Designing a minibinder against TagF

This site on TagF, a type VI secretion system-associated protein from Rhodobacterales, mixes nonpolar side chains with acidic ones. A binder has to cover a greasy surface without leaving the nearby charges short of water or other partners.

Target sequence: MRDMITYGYYGKLPFAGDFLRRGLSPGFTSAWDRWLQGVMIAAPAQMGPEQWATAYFSAPIWRFSVAPQLLGPRGAVGIVMPSLDKVGRQFPFCIAAETDLSPMAANLALQPVADRLEALALEMLEEGATLARLDAGLTALPPPAMVDTAYGPQGGSLWVAAGTDKSRVLSLPGLPSDGAEAAALFDLDALFWAGPPQSQGAQ

Starting binder, 72 residues: MDDTVRAAIAKNEAEFQRRYSKLSPEKQKLFEELPEKLKKTIRTNALALRLFFRLLNASSDDGDALDSFFFG

All structures and binding outcomes here are computed, and none is measured. Each variant is made by mutating the running best binder, initially the starting design.

1. Binder Leu47, in helix 4, rests against target Met81, Pro82 and Leu122, while binder Ala48 grazes target Phe57. Does the variant with lysine in place of Leu47 and phenylalanine in place of Ala48 bind more tightly than the running best? Prediction: No, binding is far weaker. No reliable bound structure emerges. A charge in a nonpolar patch or crowding by the new ring could be responsible.

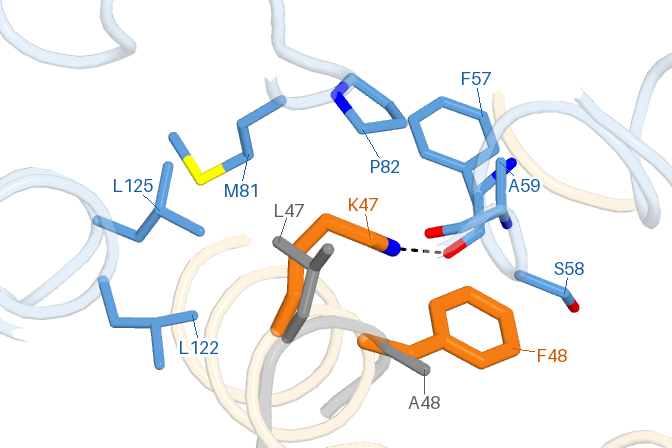
Lysine in place of Leu47 and phenylalanine in place of Ala48 near target Phe57, Met81, Pro82 and Leu122, with old side chains gray, new ones orange and target residues blue. Throughout, dashed lines are the polar contacts of just the one model drawn; the text goes by what most predictions agree on, which may be fewer bonds.

2. In helix 4, binder Arg54 touches target Pro14, hydrogen-bonds to the Leu125 backbone and pairs with Glu127; binder Leu55 meets target Phe57. Is binding better or worse with tyrosine in place of Arg54 and valine in place of Leu55? Prediction: Much worse. Tyrosine still touches target Pro14 and hydrogen-bonds to its backbone and that of Lys86, but the salt bridge disappears. Valine only brushes target Leu84, and binder Asn57 and Ala58 lose their contacts. Either mutation may unseat this stretch of helix.

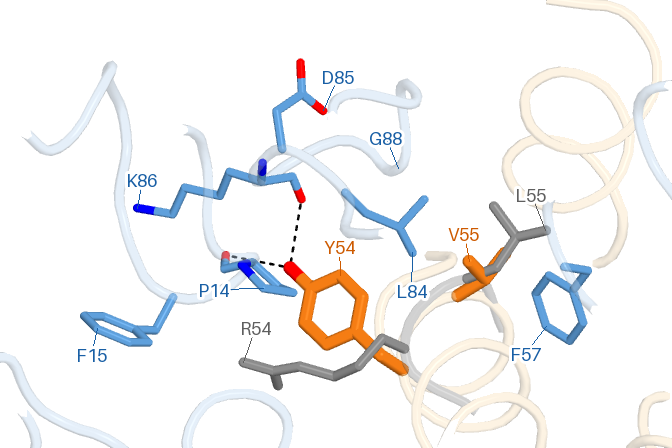
Tyrosine in place of Arg54 and valine in place of Leu55, with target Pro14, Phe57, Leu84 and Lys86.

3. Binder Leu38, in helix 3, lies against target Thr54 and Phe57. Would ordering alanine in place of Leu38 give me a better binder? Prediction: No, a worse one. Alanine hardly reaches target Thr54 and misses Phe57. Binder Lys37 now leans on target Thr54, but that apparently cannot replace the nonpolar surface leucine buries.

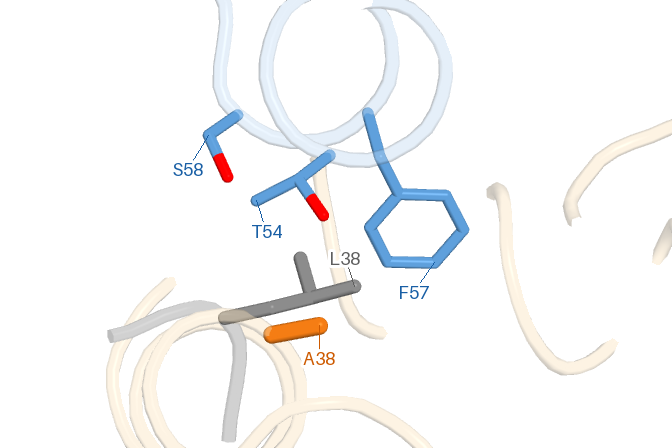
Alanine in place of Leu38, with target Thr54, Phe57 and Ser58.

4. Binder Pro35, in a loop, only skims target Thr54. What happens to binding with arginine in place of Pro35? Prediction: It likely falls sharply. The binder cannot be placed with confidence. So slight a contact does not explain the loss; proline's rigid backbone may help position helix 3.

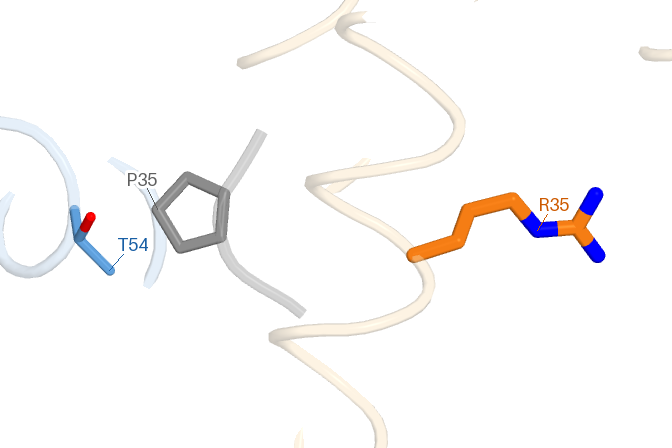
Arginine in place of Pro35, laid onto the earlier design's pose beside target Thr54.

5. Binder Leu51, in helix 4, nestles among target Phe57, Pro82, Ser83, Leu84 and Leu125. So if I put alanine in place of Leu51, does binding go down? Prediction: Yes, it drops steeply. No dependable complex results, probably because a methyl group leaves this largely nonpolar pocket unfilled.

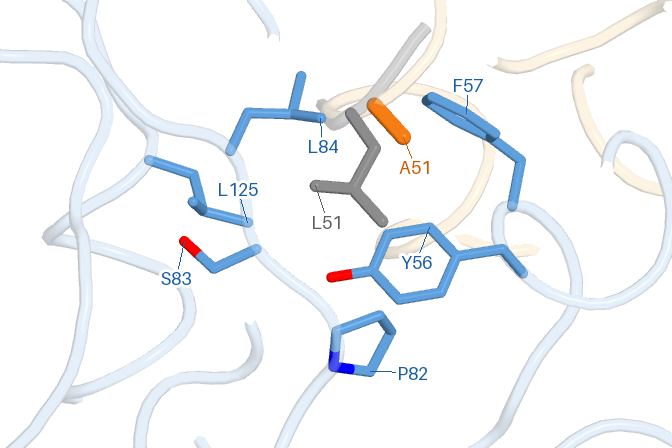
Alanine in place of Leu51, superimposed on the earlier design's pose among target Phe57, Pro82, Leu84 and Leu125.

6. Binder Arg54 contacts target Pro14, Leu125 and Glu127, and binder Asn57 hydrogen-bonds to that same glutamate. Does the variant with glutamine in place of Arg54 and lysine in place of Asn57 bind more tightly? Prediction: Yes, it does, and it becomes the running best. Glutamine lies against target Pro14 and Leu125 and keeps the backbone hydrogen bond, while lysine takes over the salt bridge to Glu127. Binder Phe70 slips off target Ala53. Dividing arginine's jobs between two residues may suit this edge of the site, though neither mutation can be credited alone.

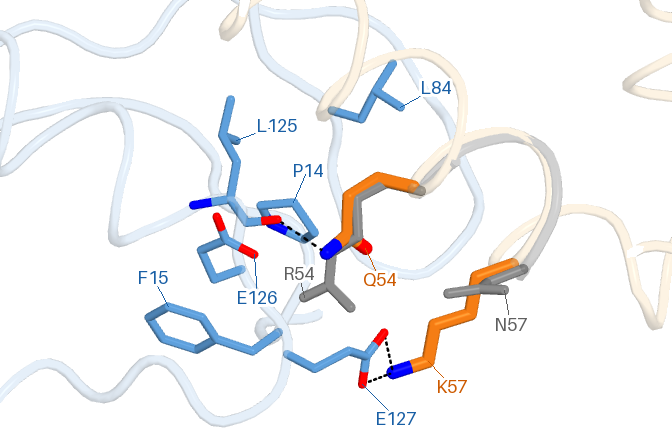
Glutamine in place of Arg54 and lysine in place of Asn57, with target Pro14, Leu125 and Glu127.

7. Binder Asn45, in a loop, makes no lasting target contact. I'm considering aspartate in place of Asn45: is binding better or worse? Prediction: Neither, it's about the same, and the mutation is not kept. Aspartate also finds no steady partner, so its charge probably stays in water.

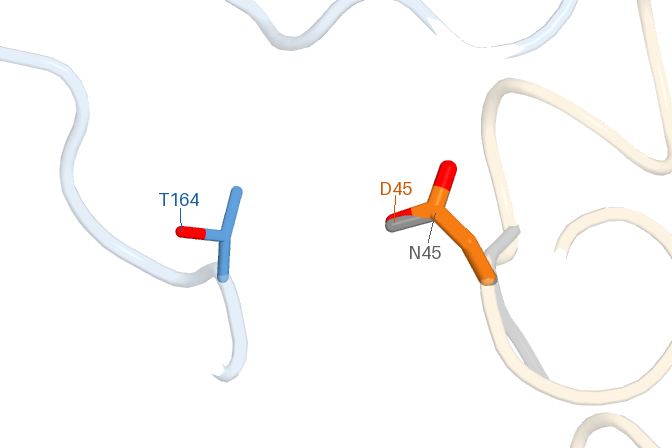
Aspartate in place of Asn45, with target Thr164.

8. Binder Lys37, in helix 3, forms salt bridges with target Asp187 and Asp189. Would histidine in place of Lys37 give me a better binder? Prediction: No, a far worse one. Histidine loses both bridges and just grazes target Thr54, and the bridge from binder Lys57 to target Glu127 also goes. Shorter and mostly neutral, histidine is presumably a poor partner for the aspartates.

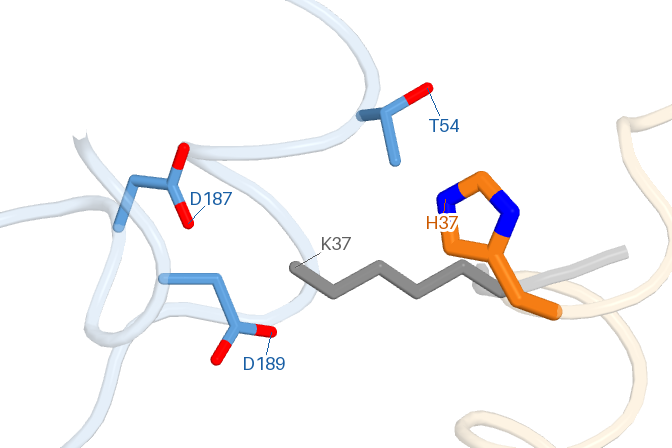
Histidine in place of Lys37, with target Thr54, Asp187 and Asp189.

9. Binder Leu51 sits among target Phe57, Pro82, Ser83 and Leu125, and binder Leu55 shares the Phe57 contact. What happens with proline in place of Leu51 and glutamine in place of Leu55? Prediction: Binding likely goes far down. The bound arrangement is uncertain. Proline may distort helix 4, and glutamine brings a polar group to a greasy surface.

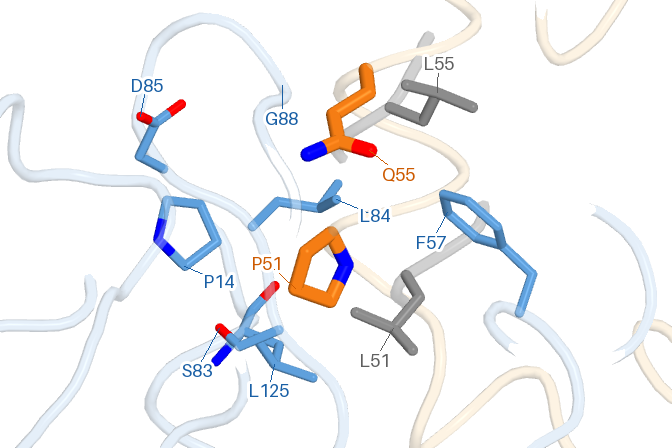
Proline in place of Leu51 and glutamine in place of Leu55, laid onto the earlier design's pose near target Phe57, Ser83 and Leu125.

10. In helix 4, binder Ala48 scarcely meets target Phe57, and binder Ala58 rests on target Val87. If I introduce valine in place of Ala48 and glutamine in place of Ala58, does binding go down? Prediction: Yes, by a lot. Valine presses on target Phe57 and Ser58, and glutamine hydrogen-bonds to the target backbone at Asp85 and Gly88. However, binder Thr41 leaves target Ser58, and binder Leu51 leaves target Ser83. The added bulk may make new contacts at the expense of the overall fit.

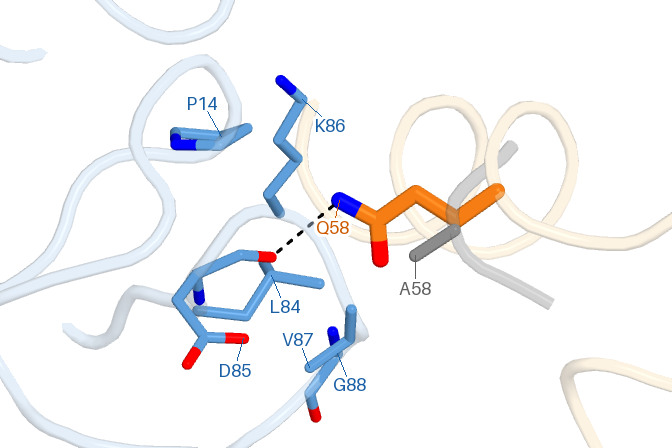
Glutamine in place of Ala58, with target Asp85, Val87 and Gly88.

11. Binder Leu51 occupies the pocket lined by target Phe57, Pro82, Ser83 and Leu125. Does asparagine in place of Leu51 make binding tighter? Prediction: No, it is much weaker. No convincing docked structure appears. Asparagine branches like leucine, but its amide is probably costly to bury here.

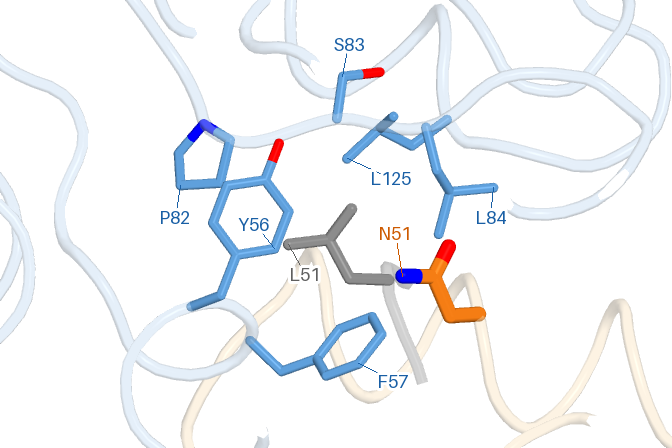
Asparagine in place of Leu51, with target Phe57, Pro82, Ser83 and Leu125.

12. Binder Leu51 fills that pocket, while binder Lys57 pairs with target Glu127. If I order phenylalanine in place of Leu51 and asparagine in place of Lys57, is binding better or worse? Prediction: Far worse. The ring keeps leucine's neighbours and adds target Leu84, but asparagine hardly reaches Glu127. Binder Ala58 parts from target Val87, and binder Phe69 from target Ala53. An oversized ring may prop the interface open, although its effect cannot be separated from the lost salt bridge.

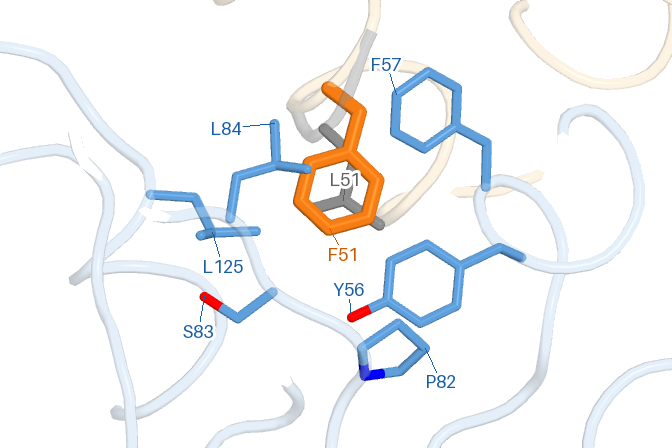
Phenylalanine in place of Leu51, with target Phe57, Pro82, Leu84 and Leu125.

13. Binder Leu51 holds the same pocket, and binder Gln54 touches target Pro14 and Leu125. Would methionine in place of Leu51 and lysine in place of Gln54 give me a better binder? Prediction: No, a much worse one. Its placement on the target is unresolved. Flexible methionine may fit less snugly, or lysine may fail to reproduce glutamine's contacts.

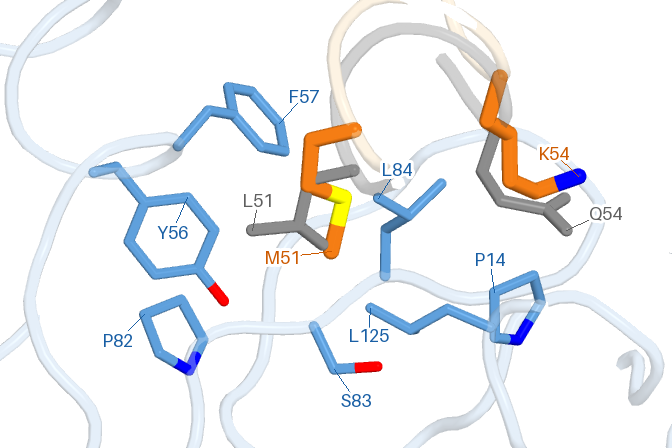
Methionine in place of Leu51 and lysine in place of Gln54, with target Pro14, Phe57, Pro82 and Leu125.

14. Binder Lys37 bridges to target Asp187 and Asp189, and binder Ala58 touches target Val87. What happens with leucine in place of Lys37 and leucine in place of Ala58? Prediction: Binding likely goes down. Binder Leu37 only skims target Thr54, while binder Leu58 stays on target Val87. Binder Ile42 and Phe52 gain contact with target Phe57, as does binder Phe69 with target Leu84. This packing may only partly offset the salt bridges lost at binder positions 37 and 57.

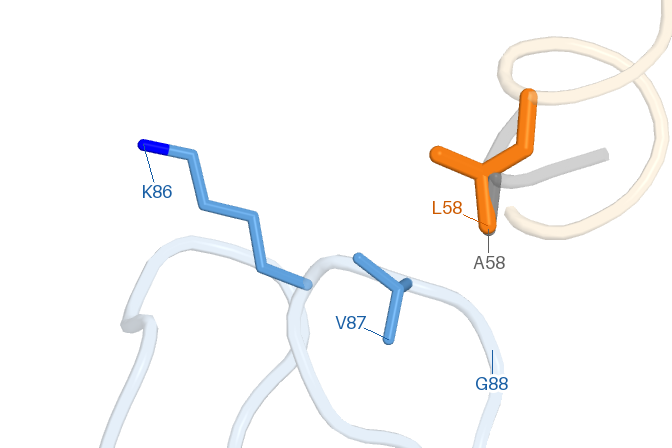
Leucine in place of Ala58, with target Lys86, Val87 and Gly88.

15. Binder Ala46, in helix 4, brushes target Leu122, and binder Phe70, in helix 5, now has no stable target contact. So with aspartate in place of Ala46 and glutamine in place of Phe70, does binding go down? Prediction: No, it holds about steady, and neither mutation is kept. Both positions remain peripheral, which probably explains their tolerance. Binder Arg50 gains a hydrogen bond to the backbone of target Leu122, without evident benefit.

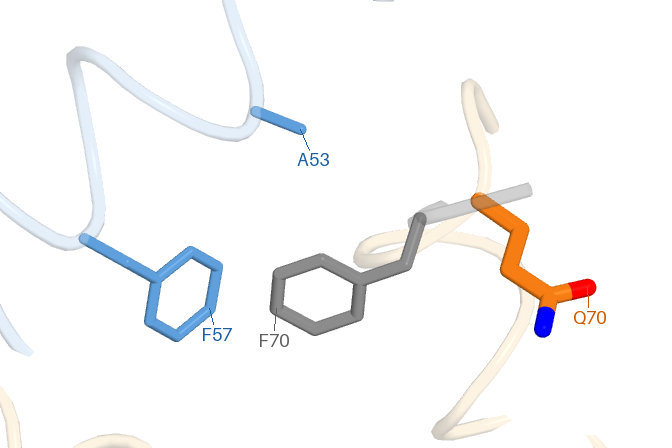
Glutamine in place of Phe70, with target Ala53 and Phe57.

16. Binder Thr41, in helix 3, sits against target Ser58. Does the variant with alanine in place of Thr41 bind more tightly? Prediction: Yes, it does, and it becomes the running best. Alanine touches the same serine, so the contacts do not explain the gain. Its smaller size or stronger preference for helices may help.

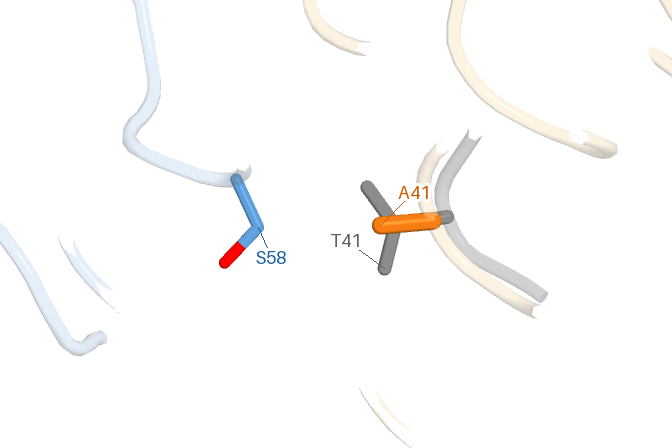
Alanine in place of Thr41, with target Ser58.

17. Binder Leu38 leans on target Thr54 and Phe57. I'm weighing methionine in place of Leu38: is binding better or worse? Prediction: Worse; binding drops. Methionine keeps both contacts and binder Phe52 gains one with target Phe57, leaving the decline unexplained. Leucine's branched, less flexible shape may simply fit better.

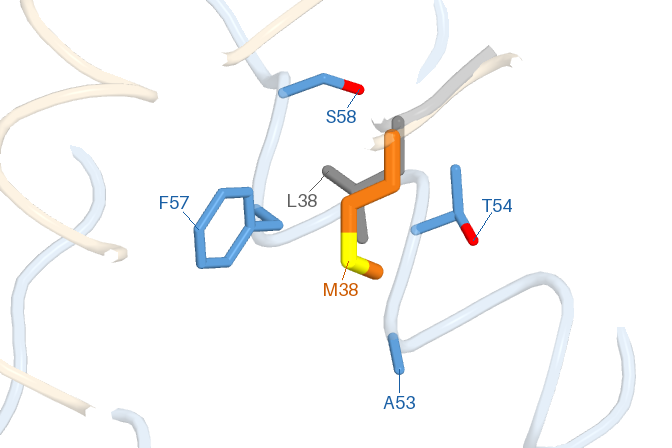
Methionine in place of Leu38, with target Thr54 and Phe57.

18. Binder Asn45 still lacks a steady target partner. With alanine now at binder position 41, would aspartate in place of Asn45 give me a better binder? Prediction: No, an equivalent one, so asparagine stays. Aspartate grazes target Thr164, and binder Arg50 gains a hydrogen bond to the backbone of target Leu122. This loop position seems too peripheral for the swap to matter.

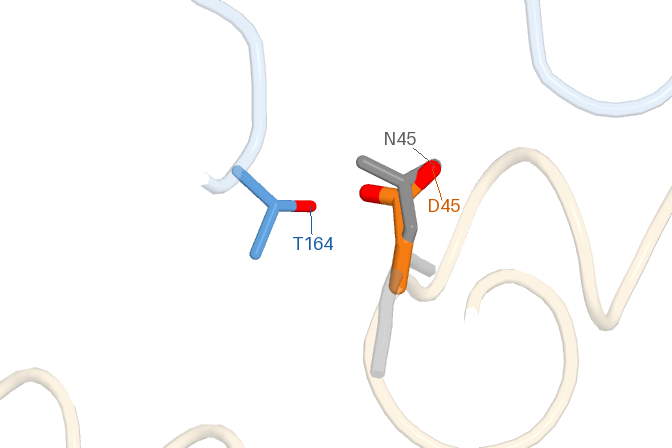
Aspartate in place of Asn45, shown with target Thr164.

The best design overall carries glutamine in place of Arg54, lysine in place of Asn57 and alanine in place of Thr41. It is predicted to bind far better than the starting design, with a confidently modelled interface.

Final sequence: MDDTVRAAIAKNEAEFQRRYSKLSPEKQKLFEELPEKLKKAIRTNALALRLFFQLLKASSDDGDALDSFFFG

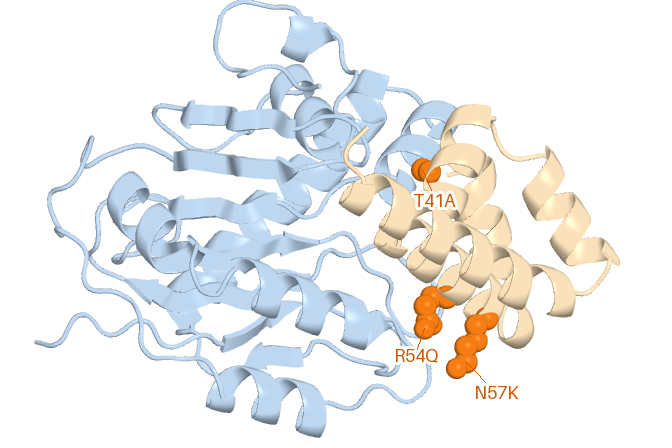
The whole final complex, with the target pale blue, the binder pale orange and side chains that differ from the start as orange spheres.

What does this target want from a binder? The predictions favor a closely fitted nonpolar core. Binder Leu51 fills the pocket by target Phe57, Pro82 and Leu125, and every variant replacing it fares far worse. At binder position 38, leucine outperforms alanine and methionine. Binder Leu47, Leu55 and Phe69 extend this core, though their separate contributions are untested.

Around the core, the predictions favor positive charge facing the target's acids, most clearly binder Lys37 against target Asp187 and Asp189. Binder Arg19 and Arg50, never mutated, pair with target Glu126. Binder Gln54 and Lys57 are favored together, although the lysine's salt bridge is not among the final modelled contacts. Alanine is preferred to threonine at binder position 41.

The predictions argue against replacing binder Pro35 with arginine, removing the charge at position 37, shrinking position 51 or making it polar, and enlarging Ala48 and Ala58 together. Binder positions 45, 46 and 70 accept the polar residues tried, with no predicted gain.